The surface covered by the binder ran across several helices of the target and the loops between them. It was largely polar, with glutamines and charged side chains surrounding a proline, a tyrosine and a methionine. The target was an HTH cro/C1-type domain-containing protein from Brevundimonas, possibly represented here by just one domain.

Target sequence: MIPADEWPEVAFFAARVAAERKARGWTQHQAAQETGLSQPYISQVEMARQNPSLMVMAQFARAFGLPLSALVPDRVIKNGAGS

The starting design, a 93-residue minibinder: DPPSPAALRRIVAALRRKAEEAGLPFEAIFIVEPVILPDPDGRPLDYRPGDLVLRYGDEQFPIAAEMDRDDARGLVADIAPSLSEAELDAIFA

This is the structural model for those sequences.
């Protein structure tokens, strides 16, 4: 079990995947067809319950026709900055 | 917003009826304790209280507790494409 609230990068990826899927009008089932992943797994990735491997992240990027860099933060995400 | 508890019960009732009409097995599992279950590829999935897992024919379709109702509606429509828009509206009312 990965504590996604401790890993903002996972939450970022999850939100980005959901946004890209919805922008294409895809259901999670259709996204499963496009990525080669299962709908249950995609559902958990989008809920930030899964720590996707680099290869899984690439499967999403390829399905979206995007570079992998488009699905990850382009800046350092600070957690608890200035504490 | 996620589907209400009443909407989840209506989803189960509608899908059970459609599975019965199609001669397919159906099971609805409401998750009440954290549990790890494999997906079709053997990946361990983290199910949490409030999740609903729908087994329709040979496939498994989770509705996570925090899943948006529009995503849940799209999923239900994919599971049972014979549901009309009016039926879907009634389910998610």

All the structures and binding effects that follow were computed, and none was measured. In each round, a script made a set of swaps in the best binder so far, which we will call the template.

## Round 1: Positions 71 and 75

Asp71→Gly and Leu75→Phe, both in the binder's second helix, made the design rank far worse. Asp71 had formed salt bridges with the target's Arg21 and Lys22, while Leu75 had rested against its Gln39. The variant could not be placed reliably. Glycine removed the charge and may have loosened the helix, and phenylalanine may have been too bulky.

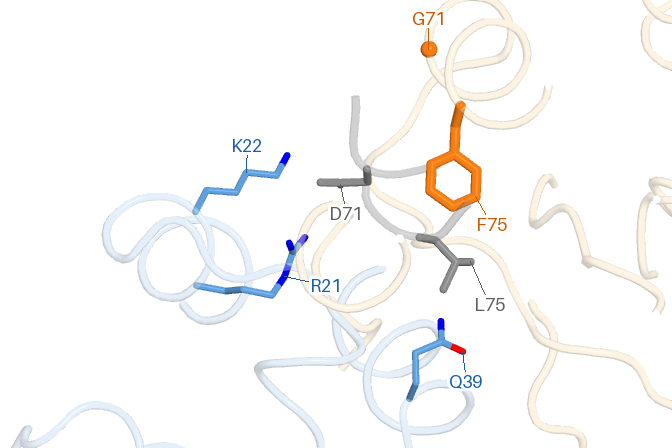
Asp71→Gly and Leu75→Phe are laid onto the earlier pose, with old side chains in gray, new ones in orange, and target Arg21, Lys22 and Gln39 in blue. Throughout, dashed lines are the polar contacts of just the one model drawn; only those that persist from model to model count as bonds in the text.

## Round 2: Positions 43, 47 and 71

Computed binding went down with Arg43→Gln and Tyr47→Phe in the third strand, plus Asp71→Glu. Gln43 still lay against target Tyr41, and position 47 stayed marginal. Glu71 kept the salt bridge to target Arg21 but lost Lys22, suggesting that the acid's reach mattered as well as its charge. Binder Pro40 also left target Ser38.

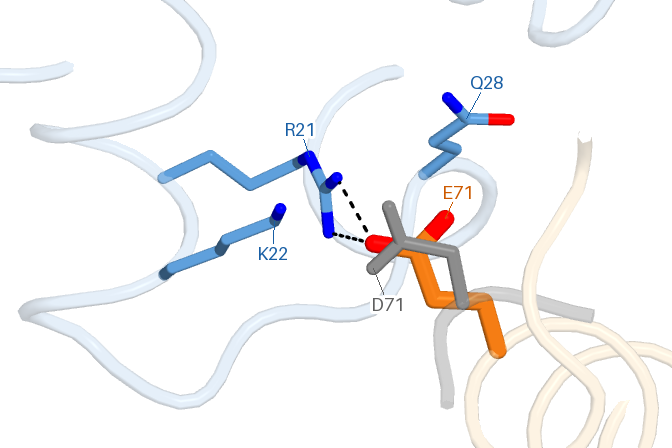
Asp71→Glu is shown with target Arg21, Lys22 and Gln28.

## Round 3: Positions 45 and 66

With Leu45→Glu in the third strand and Glu66→Thr in a loop, the design was predicted to bind far worse. Leu45 had nestled among the target's Pro40, Tyr41 and Gln44. Glu66 had touched target Met47 and paired with target Arg49. No dependable pose emerged, so the cost could have come from the lost nonpolar packing, the lost charge pair or both.

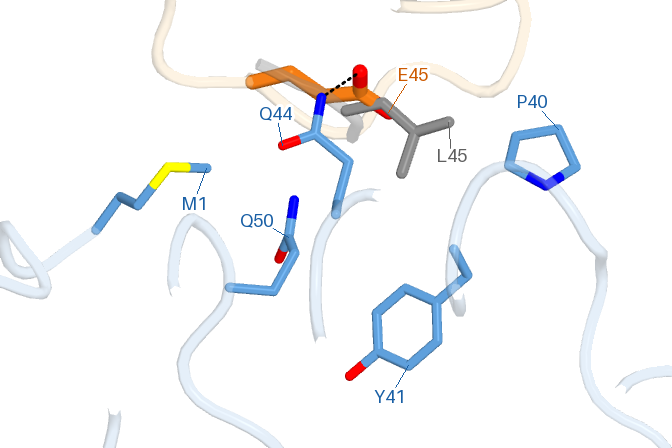
Leu45→Glu appears with target Pro40, Tyr41, Gln44 and Gln50.

## Round 4: Positions 47 and 75

Tyr47→Thr together with Leu75→Ile ranked far worse, and the binder's placement became uncertain. Tyr47 had only grazed the target's Pro40, Gln44 and Arg49, so its contacts explained little. Its ring may have supported the binder's own fold, or isoleucine, which branches close to the backbone, may have suited the helix facing target Gln39 less well.

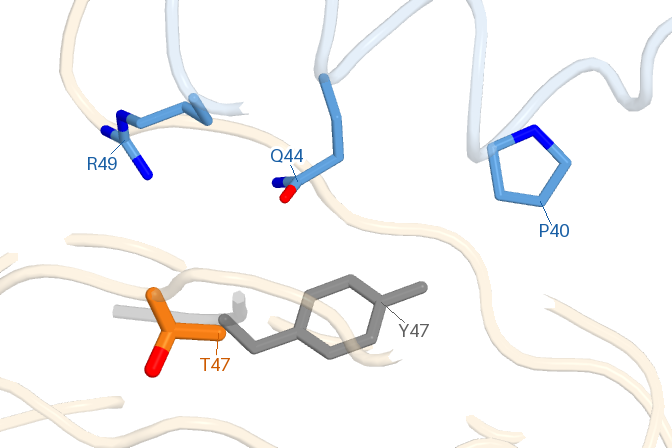
Tyr47→Thr is drawn with target Pro40, Gln44 and Arg49.

## Round 5: Positions 43, 46 and 60

Arg43→Ala, Asp46→Gly and, in the fifth strand, Gln60→Ala sent computed binding sharply down. Arg43 had leaned on target Tyr41, whereas Gln60 had hardly reached the target. Asp46, in the third strand, had touched target Met1 and hydrogen-bonded through its backbone to target Gln44 and Arg49. Glycine can make such bonds too, but its flexibility may have unsettled the strand. There was no trustworthy pose in which to check.

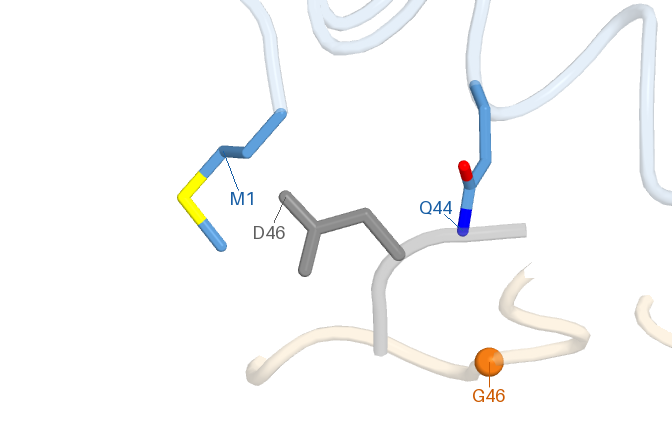
Asp46→Gly is laid onto the earlier pose beside target Met1 and Gln44.

## Round 6: Positions 48, 66 and 78

The loop swaps Arg48→Ala and Glu66→Asp, joined by Asp78→Ser in the second helix, ranked worse. Ala48 removed a positive charge near target Arg49 but also gave up packing against it. The shorter Asp66 kept its salt bridge to that arginine and lost target Met47. Ser78 lost the hydrogen bond to target Thr27 and only brushed Thr27 and His29. Shortening these side chains seemed to leave the surface less well covered.

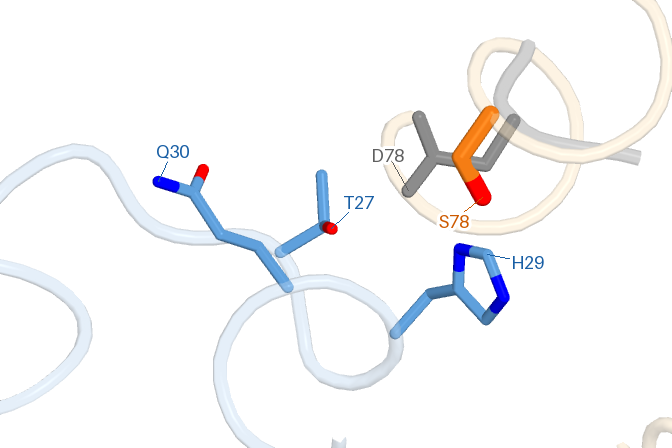
Asp78→Ser is shown with target Thr27, His29 and Gln30.

## Round 7: Positions 45, 51 and 61

Leu45→Ile, Asp51→Gln and Phe61→Tyr, in the third, fourth and fifth strands, were together predicted to bind worse. Ile45 kept leucine's partners, Tyr61 gained packing against target His29, and binder Pro62 reached target Gln39. Neutral Gln51, however, lost the salt bridge to target Arg49, and binder Asp46 lost its backbone bond to the same residue. Binder Pro40 also left target Ser38. The looser hold on Arg49 plausibly outweighed the gains.

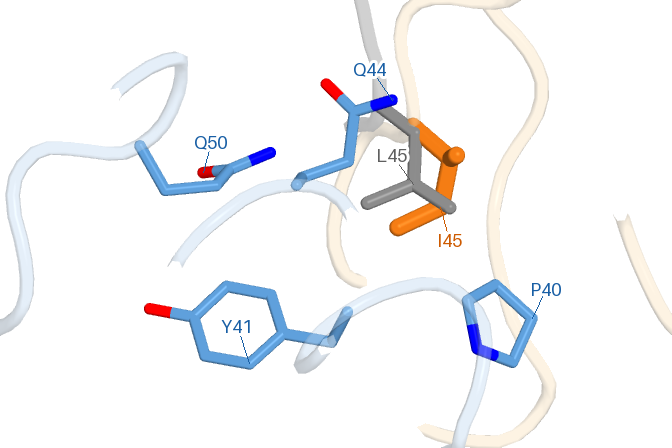
Leu45→Ile appears among target Pro40, Tyr41, Gln44 and Gln50.

## Round 8: Positions 45 and 62

Leu45→Glu and Pro62→Asp, made in the still unchanged starting design, ranked far better, and both entered the template. In the fifth strand, Asp62 kept proline's packing against target Pro40 and added a backbone hydrogen bond to target Gln39. Proline has no backbone NH, so replacing it may have made that bond possible.

Binder Phe61 also settled against target His29, and Asp46 against target Arg49. Meanwhile Glu45 gave up leucine's packing, and binder Asp39 and Pro40 lost target Ser38. The contacts pointed toward position 62 as the source of the gain, although neither swap was tested alone.

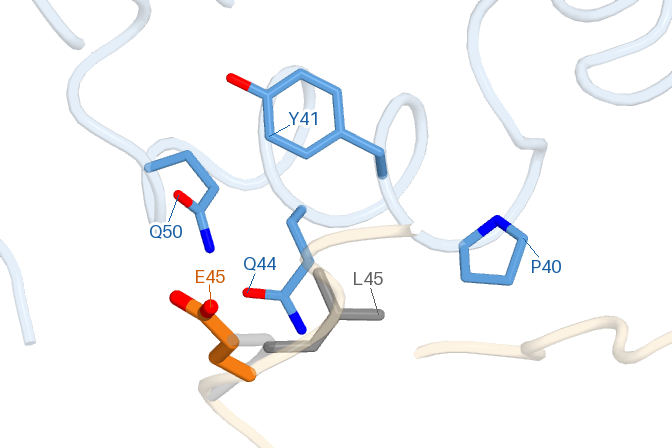
Leu45→Glu is drawn with target Pro40, Tyr41, Gln44 and Gln50.

## Round 9: Positions 48, 66 and 78

Against the new template, Arg48→Ala, Glu66→Thr and Asp78→Phe took computed binding far down and left no convincing pose. Arg48 and Glu66 had both engaged target Arg49, and Asp78 had hydrogen-bonded to target Thr27. Threonine could not supply the salt bridge, nor a phenyl ring the hydrogen bond, so the binder may have lost its grip in separate places at once.

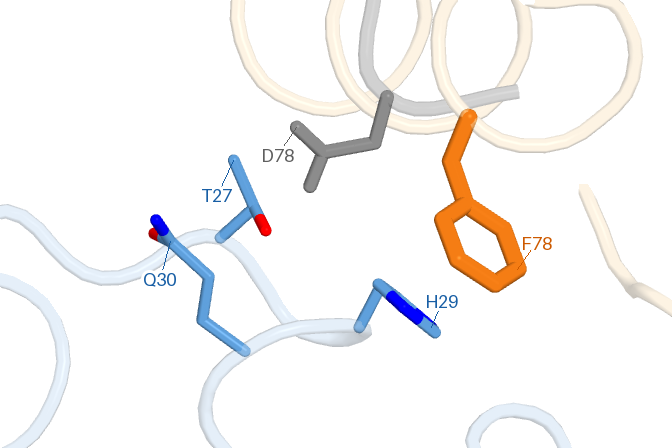
Asp78→Phe is shown with target Thr27, His29 and Gln30.

## Round 10: Positions 44 and 66

The design carrying Pro44→Arg and Glu66→Tyr ranked far worse. In the third strand, Arg44 made a backbone hydrogen bond to target Gln50, where this template's proline had no lasting contact. Tyr66, however, lost the salt bridge to target Arg49 and scarcely reached Met47, and binder Asp68 lost a salt bridge to target Lys22. Those charge pairs were probably worth more than the new bond.

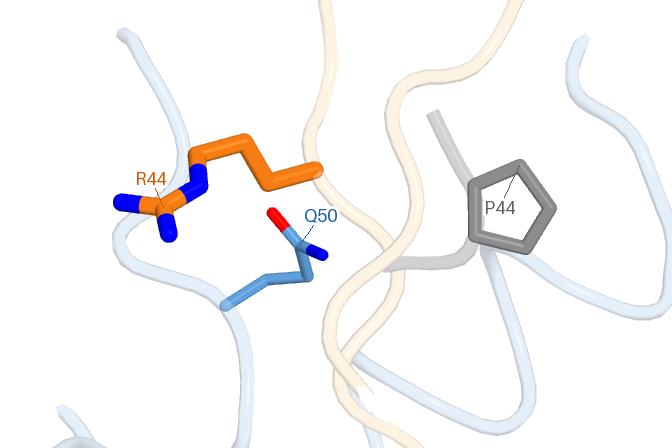
Pro44→Arg appears beside target Gln50, with the old binder laid onto the new pose.

## Round 11: Positions 46 and 51

Asp46→Glu with Asp51→Lys was predicted to bind far worse. The binder shifted, and Glu46 retained none of aspartate's packing or backbone bonds. Lys51 put a positive charge where an acid had paired with target Arg49, which may have driven the movement. Binder Arg43 and Arg48 also came away from target Tyr41 and Arg49, respectively.

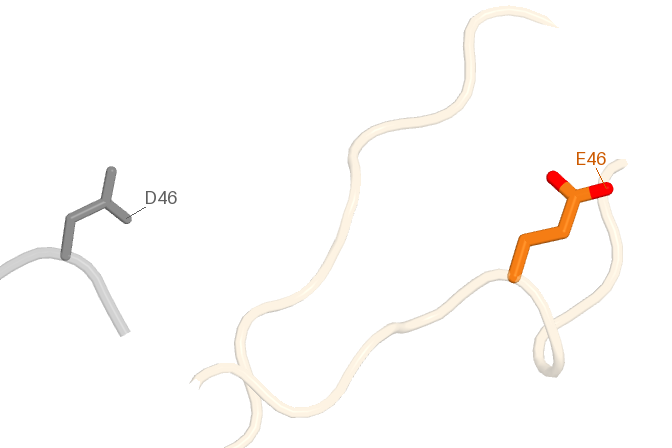
Asp46→Glu is shown with the old binder laid onto the new pose and no target residue near enough to draw.

## Round 12: Positions 45 and 51

Computed binding dropped steeply after Glu45→Thr and Asp51→Tyr. Thr45 lost even glutamate's faint contacts, and Tyr51 merely skimmed target Arg49. Again the pose moved, separating binder Arg43 from target Tyr41 and breaking Asp46's backbone bonds to target Gln44 and Arg49. Glutamine, lysine and tyrosine at position 51 had each accompanied lost bonds at Asp46, suggesting that the acid helped hold the third strand against the target.

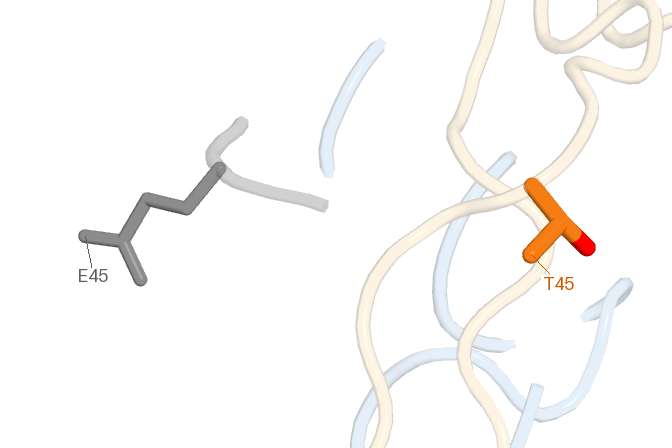
Glu45→Thr is shown with the old binder laid onto the new pose and no target residue within drawing range.

## Round 13: Positions 45 and 65

Glu45→Gln and the loop swap Ala65→Arg ranked about the same, so the template stayed. Unlike glutamate, Gln45 packed against target Tyr41 and Gln44 and hydrogen-bonded to target Gln50 and the backbone of target Pro40. Arg65, though, brought a positive charge near target Arg49, which alanine had only grazed. Improved contact and new repulsion may have cancelled out.

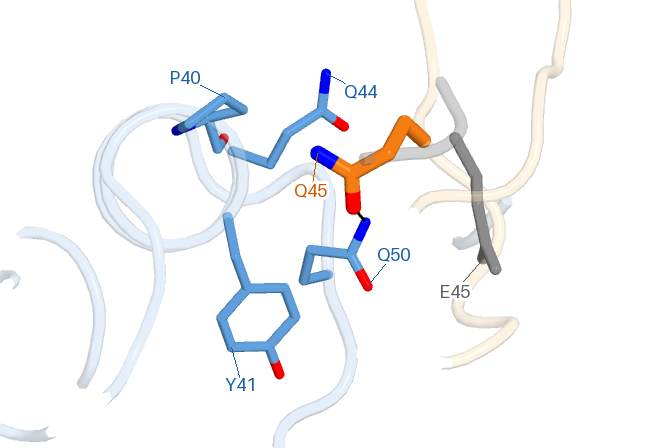
Glu45→Gln appears among target Pro40, Tyr41, Gln44 and Gln50.

## Round 14: Positions 43 and 75

Arg43→Glu and Leu75→Val gave a design predicted to bind worse. Glu43 left target Tyr41 and only brushed the target's Gln50 and Asn51, while the shorter Val75 hardly reached its Gln39. Arginine generally suits the face of an aromatic ring better than an acid does, and lost packing at either site could have explained the decline.

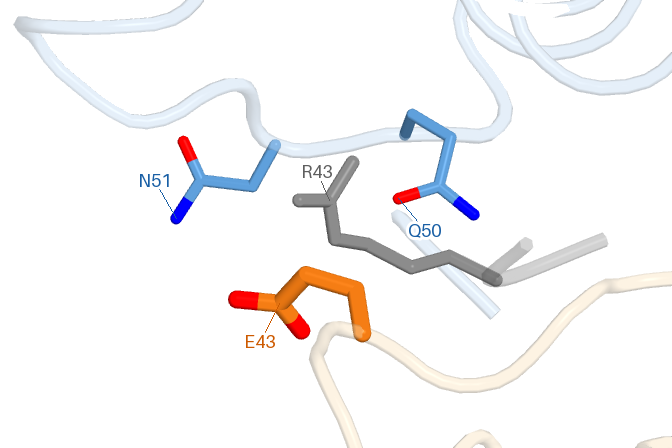
Arg43→Glu is drawn with target Gln50 and Asn51, the old binder laid onto the new pose.

## Round 15: Positions 43, 46 and 78

Together, Arg43→Gln, Asp46→Ala and Asp78→Ala ranked far worse, with no reliable placement on the target. Gln43 had preserved contact with target Tyr41 in round 2, which made the alanines the likelier cause. Ala78 could not repeat aspartate's hydrogen bond to target Thr27, and Ala46 trimmed a residue that had lain against target Met1 and Arg49.

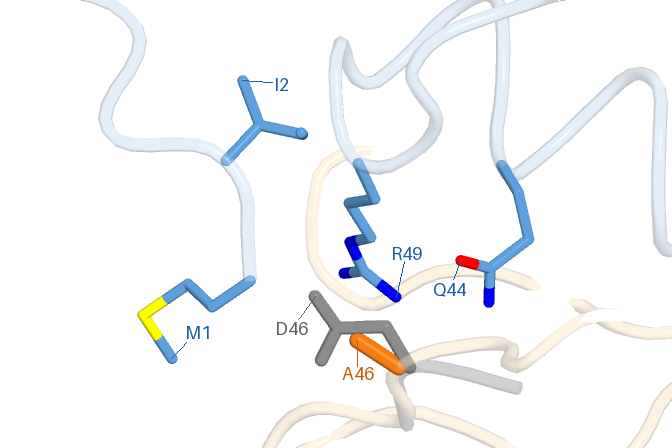
Asp46→Ala is laid onto the earlier pose near target Met1, Ile2, Gln44 and Arg49.

## Round 16: Positions 45 and 75

With Glu45→Thr and Leu75→Gln, computed binding went down. Yet Thr45 gained packing against target Pro40 and Gln44, and Gln75 kept leucine's contact with target Gln39 while adding a hydrogen bond. Binder Asp39 regained target Ser38, and binder Pro40 met target Pro40. Against all this, Asp46 lost its packing on target Arg49. The contacts did not readily explain the result.

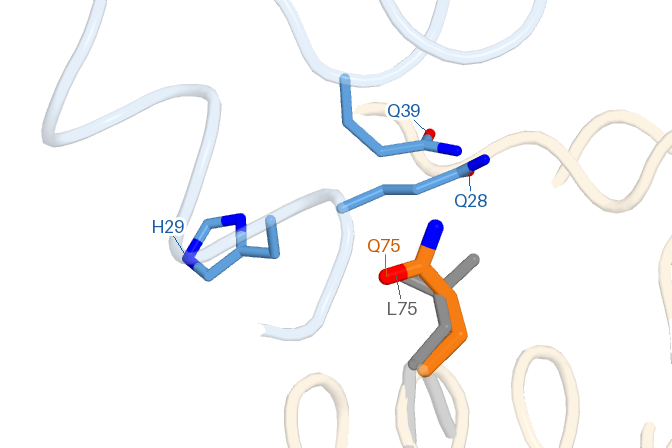
Leu75→Gln is shown with target Gln28, His29 and Gln39.

## Round 17: Positions 48, 64 and 65

The loop swaps Arg48→Asp, Ala64→Thr and Ala65→Gln were predicted to bind far worse. Asp48 turned a like-charge encounter with target Arg49 into a salt bridge, which looked favorable. But position 64 traded target Met47 for Arg49, binder Asp46 lost its packing on that arginine, and Gln65 stayed peripheral. Crowding around Arg49 was one possibility, though the size of the drop remained unexplained.

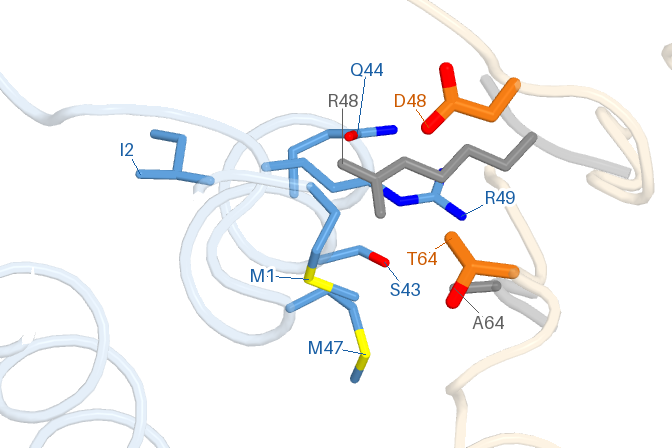
Arg48→Asp and Ala64→Thr appear with target residues including Gln44, Met47 and Arg49.

## Round 18: Positions 1, 36 and 45

Asp1→Ser at the binder's N-terminus, Ile36→Thr in the second strand and Glu45→Leu ranked better, and all were carried into the template. The restored leucine again fitted against target Pro40, Tyr41 and Gln44, and binder Asp39 and Pro40 recovered target Ser38. In exchange, Asp46 lost packing on target Arg49, Ala64 left target Met47, and Asp68 lost its salt bridge to target Lys22.

Covering the proline and tyrosine rings with a nonpolar side chain was a plausible reason for the gain. Positions 1 and 36 had no stable target contact before or after, but could have acted indirectly.

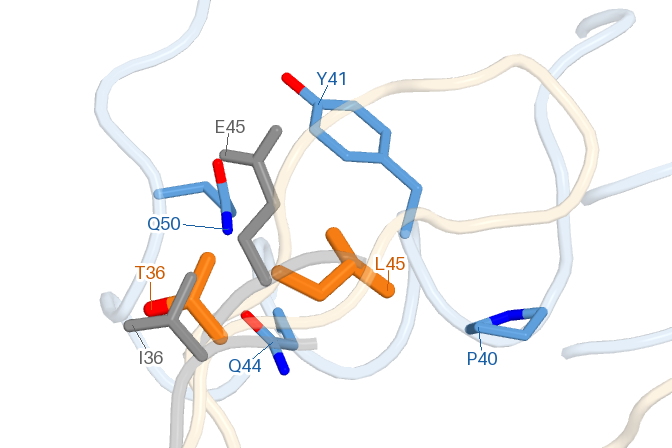
Glu45→Leu and Ile36→Thr are shown with target Pro40, Tyr41, Gln44 and Gln50.

## Round 19: Positions 46, 59 and 75

Computed binding fell a long way with Asp46→Gln, Glu59→Phe and Leu75→Gln. Gln46 kept the backbone bonds to target Gln44 and Arg49. Phe59, in the fifth strand, lost only a faint contact with target His29, while Gln75 stayed against target Gln39 and hydrogen-bonded to the His29 backbone. These contacts offered little explanation, although removing negative charge near target Arg49 may have mattered.

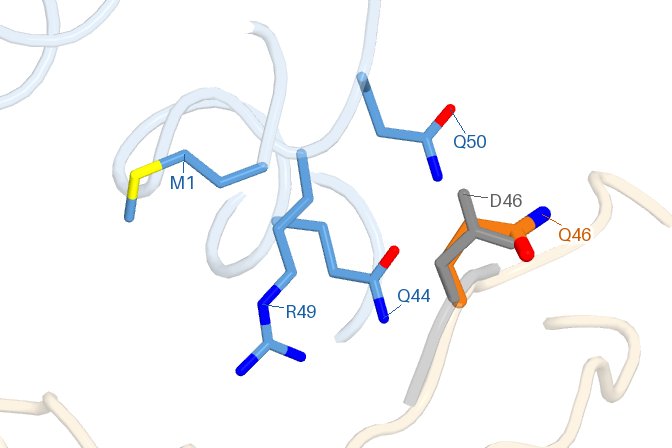
Asp46→Gln is drawn with target Met1, Gln44, Arg49 and Gln50.

## What the predictions favored

The best design came from round 18 and ranked far better than the start, with a confidently modelled interface. Its net changes were Asp1→Ser, Ile36→Thr and Pro62→Asp.

Final sequence: SPPSPAALRRIVAALRRKAEEAGLPFEAIFIVEPVTLPDPDGRPLDYRPGDLVLRYGDEQFDIAAEMDRDDARGLVADIAPSLSEAELDAIFA

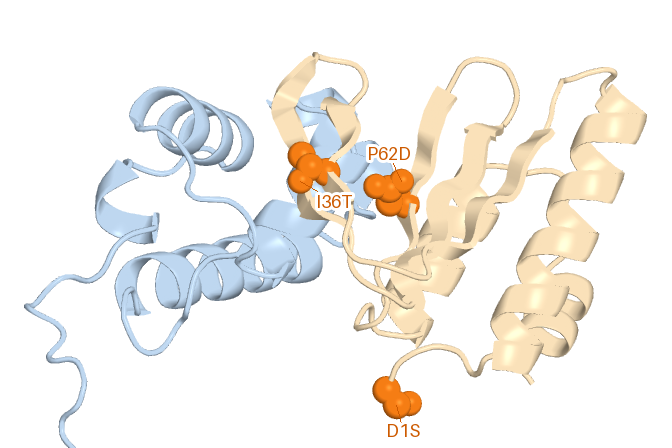
The whole final complex shows the target in pale blue, the binder in pale orange and the side chains that differ from the start as orange spheres.

The predictions favored a binder that hydrogen-bonded through its backbone: Pro44 to target Gln50, Asp46 to target Gln44 and Arg49, and Asp62 to target Gln39. Asp62 was the only retained swap touching the target, which suggested value in a residue with a free backbone NH there.

They also favored acids facing the target's basic residues, with Asp51 and Glu66 at target Arg49 and Asp71 at target Arg21 and Lys22. Length appeared to count, since the longer acid at 66 also reached target Met47 and the shorter one at 71 kept Lys22. Asp78 supplied a hydrogen-bonding partner for target Thr27. For packing, the preferred design placed nonpolar Leu45 against target Pro40 and Tyr41, long Arg43 against that same tyrosine, aromatic Phe61 against target His29, and Leu75 against target Gln39. Position 45 also tolerated glutamate or glutamine alongside Asp62.

Every design that replaced binder Asp46, Asp51, Glu66, Asp71, Leu75 or Asp78 ranked worse or far worse, although always in the company of other swaps. The predictions therefore argued against removing those acids, shortening the side chains that covered the surface, or trusting an added hydrogen bond or salt bridge without checking what it displaced, especially around the target's Arg49.